The target is a LuxR family transcriptional regulator from an Armatimonadota bacterium, possibly a single domain of it: MPSQRTTKKNPLSPRETEVLGLVAQGLTSREISDELGIQKCTVDYHLERVFRKLGVRNRVHAVRIALQRGYIPLYTSDAD

The starting design is a minibinder of 83 residues: QPRRLYAAFPLSPREIRERAREVAERLGRPIDPEQLVRAGAFAEVVERNRDDPEKMEAEVREILPEGDPFVEEFREALRRRAQ

In silico complex, binder last:
Amino acid sequence: MPSQRTTKKNPLSPRETEVLGLVAQGLTSREISDELGIQKCTVDYHLERVFRKLGVRNRVHAVRIALQRGYIPLYTSDAD
Amino acid sequence: QPRRLYAAFPLSPREIRERAREVAERLGRPIDPEQLVRAGAFAEVVERNRDDPEKMEAEVREILPEGDPFVEEFREALRRRAQ
């Protein structure tokens, strides 16, 4: 039997996933940096890696792809 | 002058998101995550390019399609201010 070691389907690191999830809520890089207590350039670095990993050019396309593939949760207010 | 509309937009990223939520609530619809991310992306482009309307418009064209209802709300607000 070939190895059944499945890598995570999500190619994004946990931090990249966290950052992209906040982008999906409409936050800017500056707002994300404030939320996470890190520098804006660090947020932008994570997004650049996300763009490269997903083959996209901007955050709108990144969120679309990530939602379609299940990498980030669908953020709705249905749980009210 | 279309390019000046983007350069003069006064709303903060938070205000843009709040207006998007208000519109969704009035229509009785859940907020679409893509609409939220577009609001944030638009706000970021406006903030980063306040002094360069040509660059602002080029970046807006990459992220906010013309037919998006959320984009149309902002375009109407900009037209009202640019009178």
């Amino acid at each position: 039997m070939p190895s059944q070691r499945t890598t995570k389907k999500n190619p994004l690191s946990p931090r990249e996933t966290e950052v992209l999830g906040l982008v999906a809520q409409g936050l800017t890089s500056r707002e994300i940096s404030d939320e996470l207590g890190i520098q804006k350039c660090t947020v932008d670095y994570h997004l650049e890696r996300v763009f490269r990993k997903l083959g996209v050019r901007n955050r709108v396309h990144a969120v679309r792809i990530a939602l379609q593939r299940g990498y980030i949760p669908l953020y709705t207010s249905d749980a009210d | 002058q279309p390019r000046r509309l983007y350069a003069a937009f006064p709303l903060s990223p938070r205000e843009i998101r709040e207006r998007a939520r208000e519109v969704a609530e009035r229509l009785g619809r859940p907020i679409d995550p893509e609409q939220l991310v577009r609001a944030g992306a638009f706000a970021e482009v406006v903030e980063r390019n306040r002094d360069d309307p040509e660059k602002m418009e080029a970046e807006v064209r990459e992220i906010l399609p013309e037919g998006d209802p959320f984009v149309e709300e902002f375009r109407e607000a900009l037209r009202r201010r640019a009178q």

The site includes a target helix bearing Arg59, Val60, Val63 and Arg64, and the stretch from Ala24 to Glu31, where a loop links two helices. The binder lays its third helix across this surface, while its second helix approaches target Gly26, Thr28 and Glu31.

All structures and effects here are computed, not measured: each effect comes from comparing predicted interfaces. Substitutions are always in the binder, and each mutant is compared with the template, the best design so far.

## Positions 36, 41 and 47

Binder Leu36 rests against target Gln25, Ala41 against target Arg59, and Glu47 forms a salt bridge with target Arg30. What does Leu36Phe + Ala41Arg + Glu47Thr do?

The predicted effect is strongly negative, and the mutant cannot be placed reliably. Putting arginine beside target Arg59 while removing an acid probably suits this basic surface poorly, though no single substitution can be blamed.

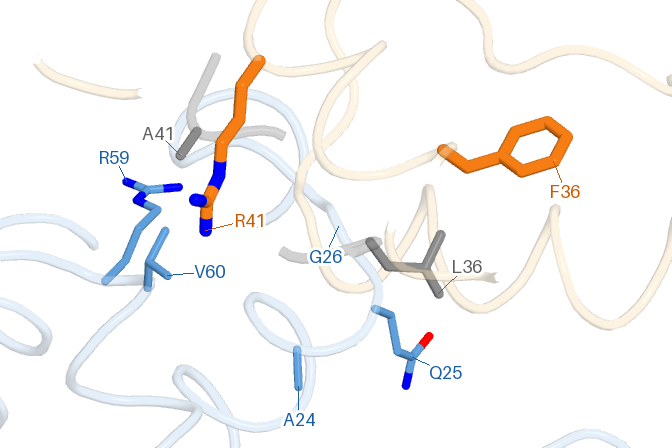
Leu36Phe and Ala41Arg are laid onto the template's pose near target Gln25, Arg59 and Val60, with old side chains gray, new ones orange and target residues blue. Here and below, any dashes link polar atoms that lie close in one sampled model; the text follows the consensus of the predictions, so the two can differ.

## Positions 31 and 63

Binder Ile31 sits in a loop with no lasting target contact, and Ile63, in the fourth helix, touches target Asn58. How does Ile31Met + Ile63Val fare?

It brings a large predicted gain and becomes the template. Neither new residue holds a steady contact, but binder Pro13 now reaches target Glu31, and binder Glu34 reaches target Val60. The binder may settle differently, through either substitution or both.

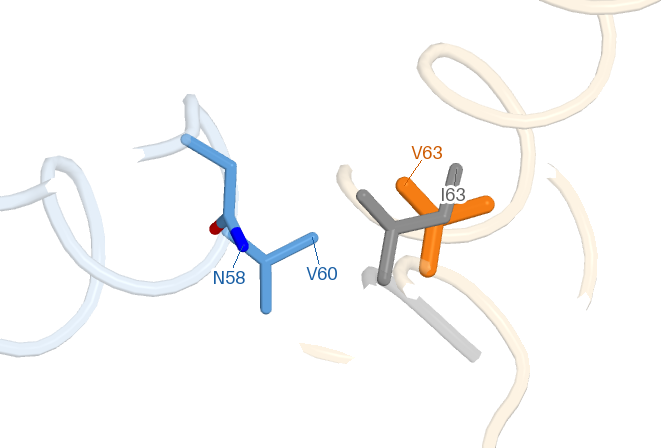
Ile63Val is shown with target Asn58 and Val60.

## Position 38

Binder Arg38 lies against target Val60, close to the like charge of target Arg64. What happens when Arg38Asp reverses its charge?

A large predicted loss follows. Aspartate only grazes those residues, and binder Glu34 loses target Val60, though it now leans on target Arg64. Arginine's reach over the valine seems to matter more than the nearby repulsion.

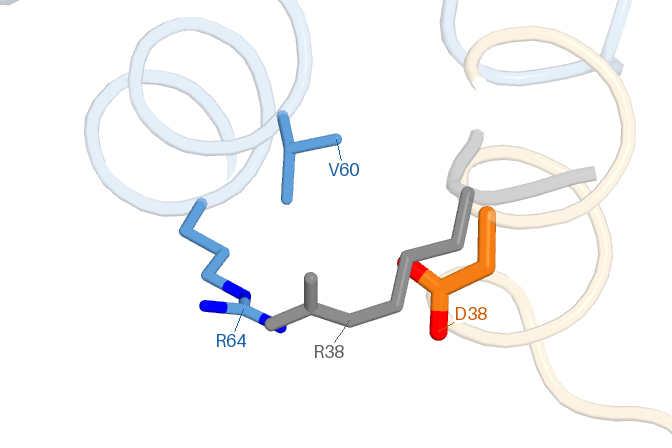
Arg38Asp is shown with target Val60 and Arg64.

## Positions 38 and 41

Binder Arg38 still covers target Val60, and Ala41 meets target Arg59. What about Arg38Lys + Ala41Ile, which keeps the charge and enlarges the alanine?

The predicted effect is strongly negative. Ile41 keeps the contact with target Arg59, but Lys38 hardly reaches target Val60. Positive charge may be no substitute for arginine's shape, or isoleucine may crowd its neighbours.

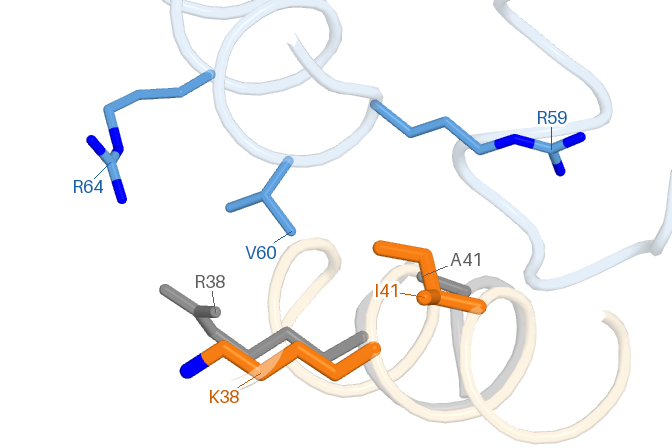
Ala41Ile and Arg38Lys are shown with target Arg59, Val60 and Arg64.

## Position 36

Binder Leu36, on the third helix, leans on the polar target Gln25. What comes of Leu36Arg?

This is a predicted gain, and the template takes it up. Arg36 keeps the Gln25 contact, while binder Glu34 slips off target Val60. No added contact explains the gain, but a long chain with a polar tip may suit this spot better than leucine.

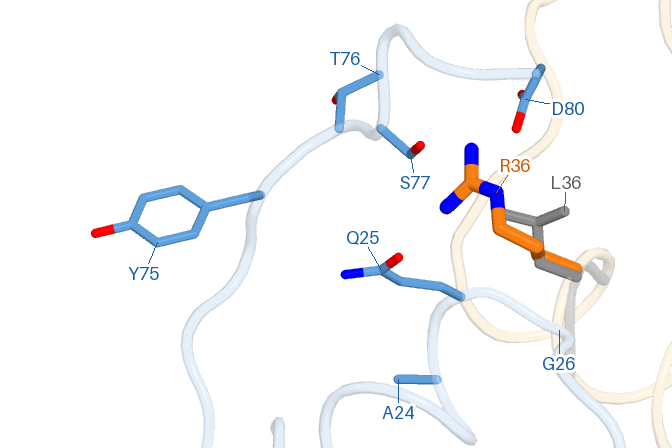
Leu36Arg is shown with target Ala24, Gln25, Gly26, Tyr75 and Asp80.

## Position 81

Binder Arg81, in the fifth helix, has no regular contact with the target. Does Arg81Ala matter?

Its predicted effect is positive, and it is carried forward. Ala81 also stays clear of the target, so contacts offer no explanation. Less positive charge on a binder facing a basic site is one possibility.

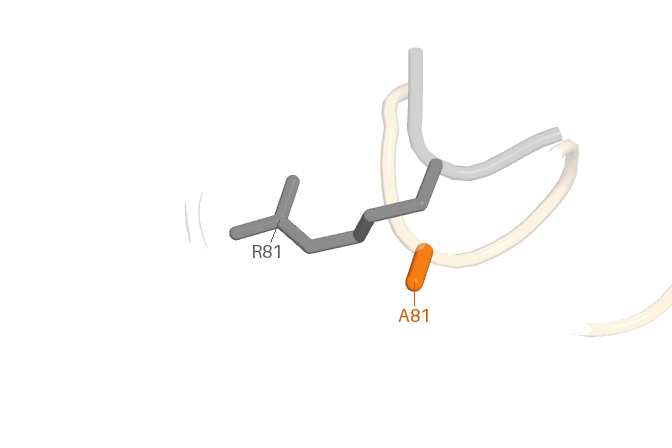
Arg81Ala is shown with no target residue near enough to draw.

## Positions 13 and 43

Binder Pro13, in the second helix, sits against target Thr28 and Glu31, while Ala43 just brushes that threonine. What follows from Pro13Arg + Ala43Arg?

The outcome is a large predicted loss. Arg13 makes no steady contact. Arg43 touches target Thr28, hydrogen-bonds to the target Gly26 backbone and pairs with target Glu31, but binder Arg17 loses those same links to Gly26 and Glu31. The new arginine apparently displaces an existing one, while the proline's contacts also disappear.

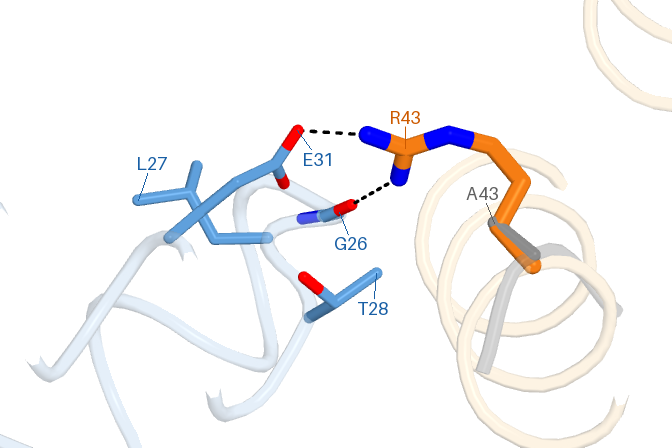
Ala43Arg is shown with target Gly26, Leu27, Thr28 and Glu31.

## Positions 13, 40 and 44

Binder Pro13 touches target Thr28 and Glu31, and Gly40 skims target Gly26 and Thr28. Binder Glu44 hydrogen-bonds to the target Ser29 backbone and lies along target Arg59, near target Asp44. How does Pro13Ile + Gly40Ala + Glu44Arg turn out?

The predicted effect is strongly negative, with no trustworthy binding position. Arg44 might complement target Asp44, but it probably repels target Arg59 and cannot accept a hydrogen bond from a backbone NH. The other substitutions may contribute too.

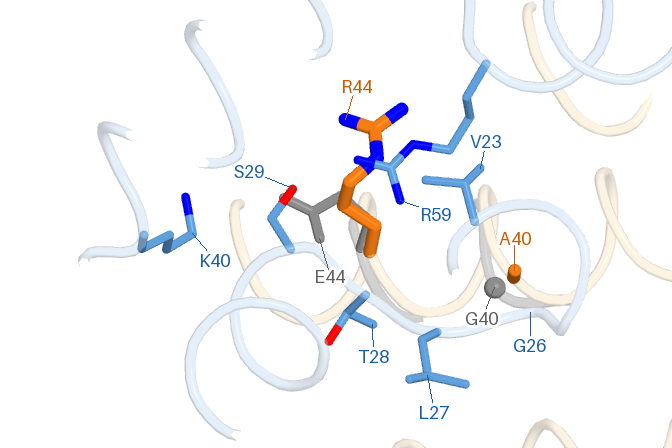
Glu44Arg and Gly40Ala are laid onto the template's pose near target Gly26, Thr28, Ser29, Lys40 and Arg59.

## Position 13

The ring of binder Pro13 meets target Thr28 and Glu31. What does Pro13Ile do alone?

It gives a large predicted loss. Ile13 keeps target Thr28 but not Glu31, binder Arg17 no longer lies against target Gly26, and binder Pro33 leaves target Leu67. A new salt bridge from binder Glu44 to target Lys40 does not compensate. Proline's compact, rigid ring probably helps seat the second helix.

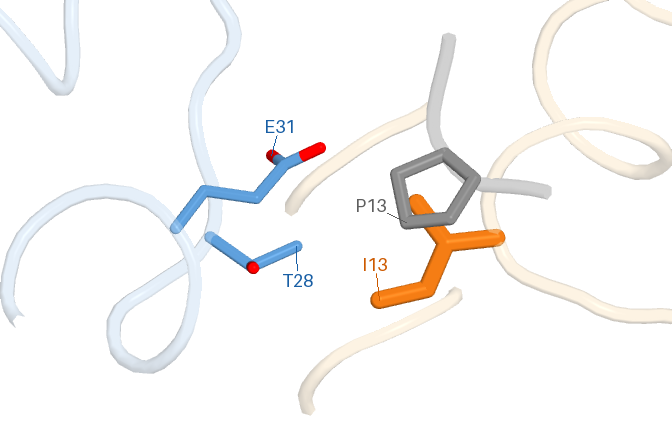
Pro13Ile is shown with target Thr28 and Glu31.

## Position 44

Binder Glu44 engages the target Ser29 backbone and target Arg59, yet sits near the like-charged target Asp44. What is the balance for Glu44Ala?

The balance is a large predicted loss. Ala44 makes only glancing contact with target Thr28 and Arg59, and the hydrogen bond is gone. Glutamate's interactions appear to outweigh any repulsion.

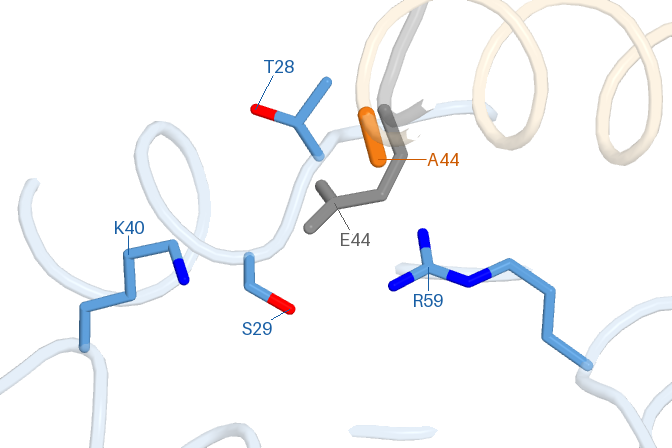
Glu44Ala is shown with target Thr28, Ser29, Lys40 and Arg59.

## Positions 14, 43 and 44

Binder Arg14 lightly touches target Glu31, Ala43 brushes target Thr28, and Glu44 bridges target Ser29 and Arg59. Where does Arg14His + Ala43Ser + Glu44Gln lead?

Here the predicted effect is negative. His14 and Ser43 remain marginal, and Gln44 hydrogen-bonds to target Ser29 and keeps the Arg59 contact, but binder Glu47 loses its salt bridge with target Arg30. The loss is smaller than with Glu44Ala, suggesting that length and hydrogen bonding supply part of glutamate's value, though the accompanying substitutions blur the comparison.

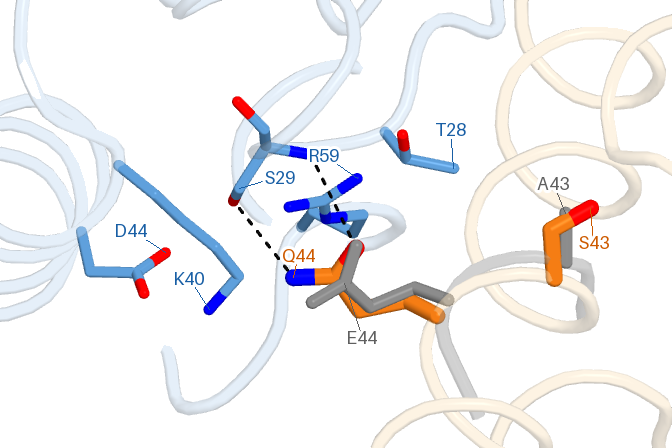
Glu44Gln and Ala43Ser are shown with target Thr28, Ser29, Lys40, Asp44 and Arg59.

## Positions 36, 38 and 44

Binder Arg36 contacts target Gln25, Arg38 target Val60, and Glu44 target Ser29 and Arg59. What if all become neutral in Arg36Tyr + Arg38Gln + Glu44Ser?

A large predicted loss results, and the binder's placement becomes uncertain. Serine is probably too short to do glutamate's job, and glutamine may cover target Val60 poorly, but their shares cannot be separated from the tyrosine's.

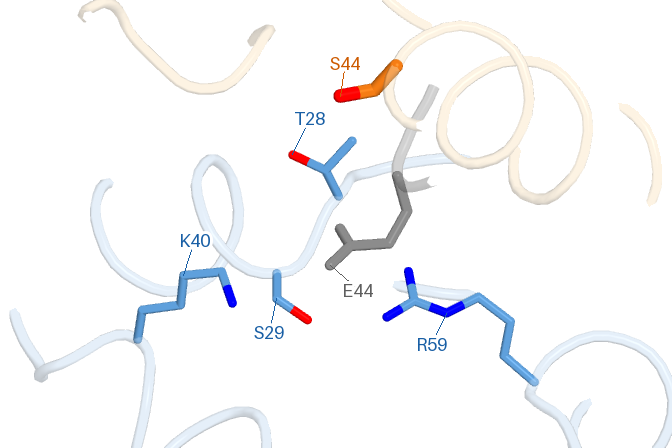
Glu44Ser is laid onto the template's pose near target Thr28, Ser29, Lys40 and Arg59.

## Positions 33, 43 and 44

Binder Pro33 meets target Leu67, Ala43 grazes target Thr28, and Glu44 holds target Ser29 and Arg59. What is the effect of Pro33Val + Ala43Ile + Glu44Arg?

The predicted effect is strongly negative, leaving no dependable model of the complex. Glu44Arg is a natural suspect, since every replacement of that glutamate has come with a loss, although the bulk of Ile43 could also interfere.

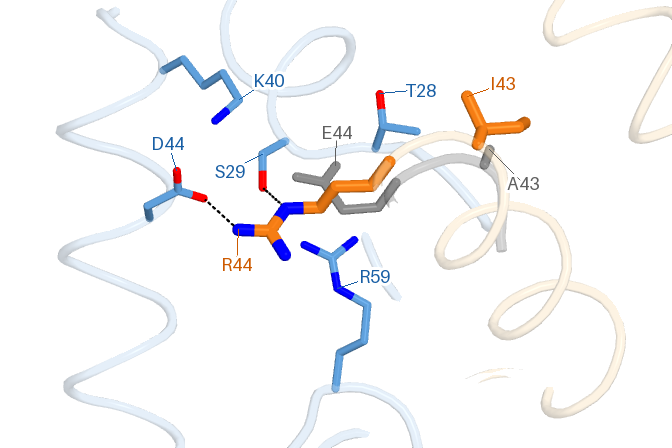
Glu44Arg and Ala43Ile are shown with target Thr28, Ser29, Lys40, Asp44 and Arg59.

## Position 37

Binder Val37 nestles among target Val23, Arg59, Val60 and Val63. How does Val37Arg do there?

The predicted loss is large, and no convincing arrangement emerges. This mostly hydrophobic hollow probably has neither room for a long side chain nor a partner for its charge.

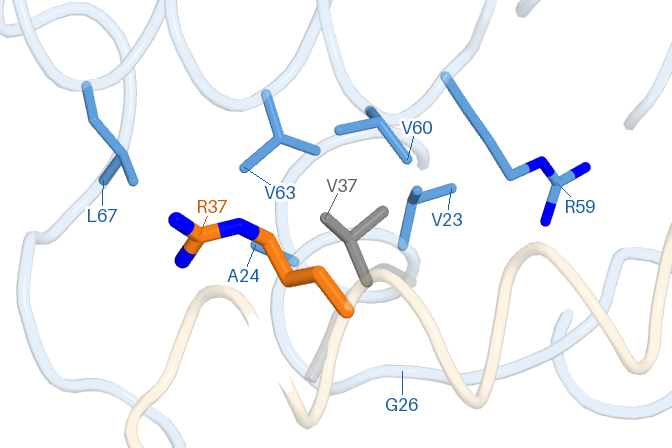
Val37Arg is shown with target Val23, Ala24, Arg59, Val60 and Val63.

## Positions 7, 33 and 34

Binder Ala7, in the first helix, has no stable target contact. Binder Pro33 touches target Leu67, and Glu34 forms a salt bridge with target Arg64. What does Ala7Gly + Pro33Val + Glu34Met bring?

It brings a predicted gain and becomes the template. Gly7 stays out of the interface, Val33 keeps target Leu67, and Met34 lies across target Val60 and Arg64. Binder Val37 trades target Val23 and Arg59 for Ala24. Hydrophobic cover may be worth more here than the salt bridge, but no substitution is tested alone.

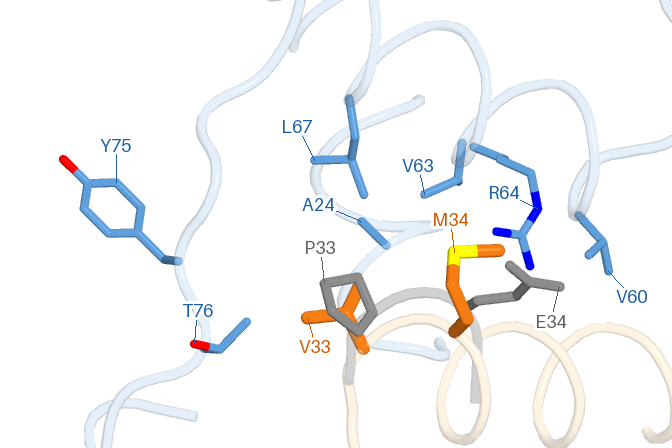
Glu34Met and Pro33Val are shown with target Val60, Val63, Arg64 and Leu67.

## Positions 33, 37 and 40

Binder Val33 touches target Leu67, Val37 fits against target Ala24, Val60 and Val63, and Gly40 skims target Gly26 and Thr28. What happens with the larger hydrophobic residues of Val33Phe + Val37Trp + Gly40Ile?

The predicted effect is strongly negative, and the mutant finds no reliable seat. Together these side chains probably hold the helix off the target. As with Val37Arg, size may be the difficulty.

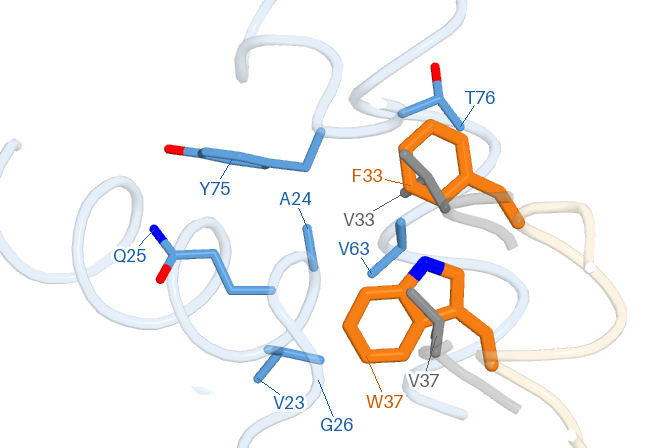
Val37Trp and Val33Phe are shown with target Val23, Ala24, Gln25, Val63 and Tyr75.

## Position 62

Binder Glu62, in the fourth helix, forms a salt bridge with Arg57 in a target loop. What does Glu62Arg change?

The predicted effect is about neutral, and the template keeps its glutamate. Arg62 now sits near the like charge of target Arg57. Flexible side chains at the rim can probably turn toward water, making this pairing unimportant.

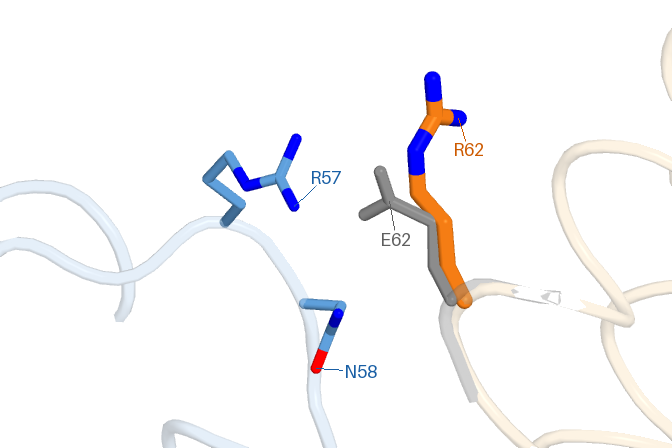
Glu62Arg is shown with target Arg57 and Asn58.

## What the target wants

The best design carries Ala7Gly + Ile31Met + Pro33Val + Glu34Met + Leu36Arg + Ile63Val + Arg81Ala, a large predicted gain over the start, with a confidently modelled interface: QPRRLYGAFPLSPREIRERAREVAERLGRPMDVMQRVRAGAFAEVVERNRDDPEKMEAEVREVLPEGDPFVEEFREALRRAAQ

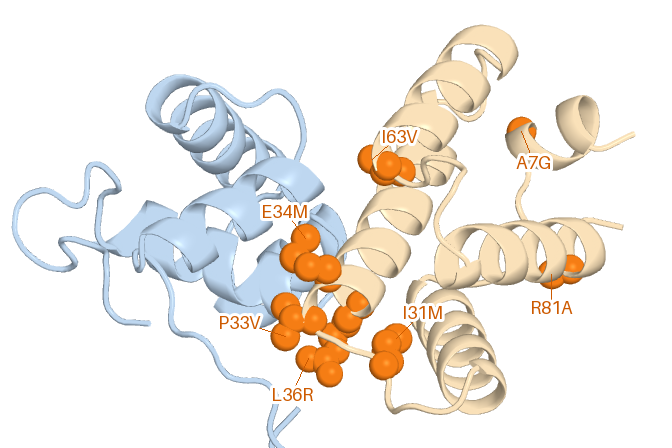
The whole final complex is shown with the target pale blue, the binder pale orange and the side chains that differ from the start as orange spheres.

The predictions favor a third helix that fits closely against the target's hydrophobic patch. Binder position 37 suits a compact valine against target Ala24, Val60 and Val63. Beside it, binder Val33 and Met34, supported only as part of a group, cover target Leu67, Val60 and Arg64. Arginine is preferred at binder position 38, reaching over target Val60, and at 36, beside target Gln25.

On the polar side, they favor binder Glu44 against the target Ser29 backbone and Arg59, and binder Pro13 against target Thr28 and Glu31. The best design also keeps binder Arg17 on target Gly26 and Glu31, and binder Glu47 paired with target Arg30, though neither is tested alone.

The predictions argue against replacing binder Pro13, Arg38 or Glu44, and against bulk or charge at binder position 37. Enlarging binder Gly40, Ala41 or Ala43 also accompanies losses, though only in combinations. Charge pairing alone is a poor guide to this site: the favored design tolerates like charges where a side chain makes useful contacts, and its salt bridge to target Arg57 appears dispensable.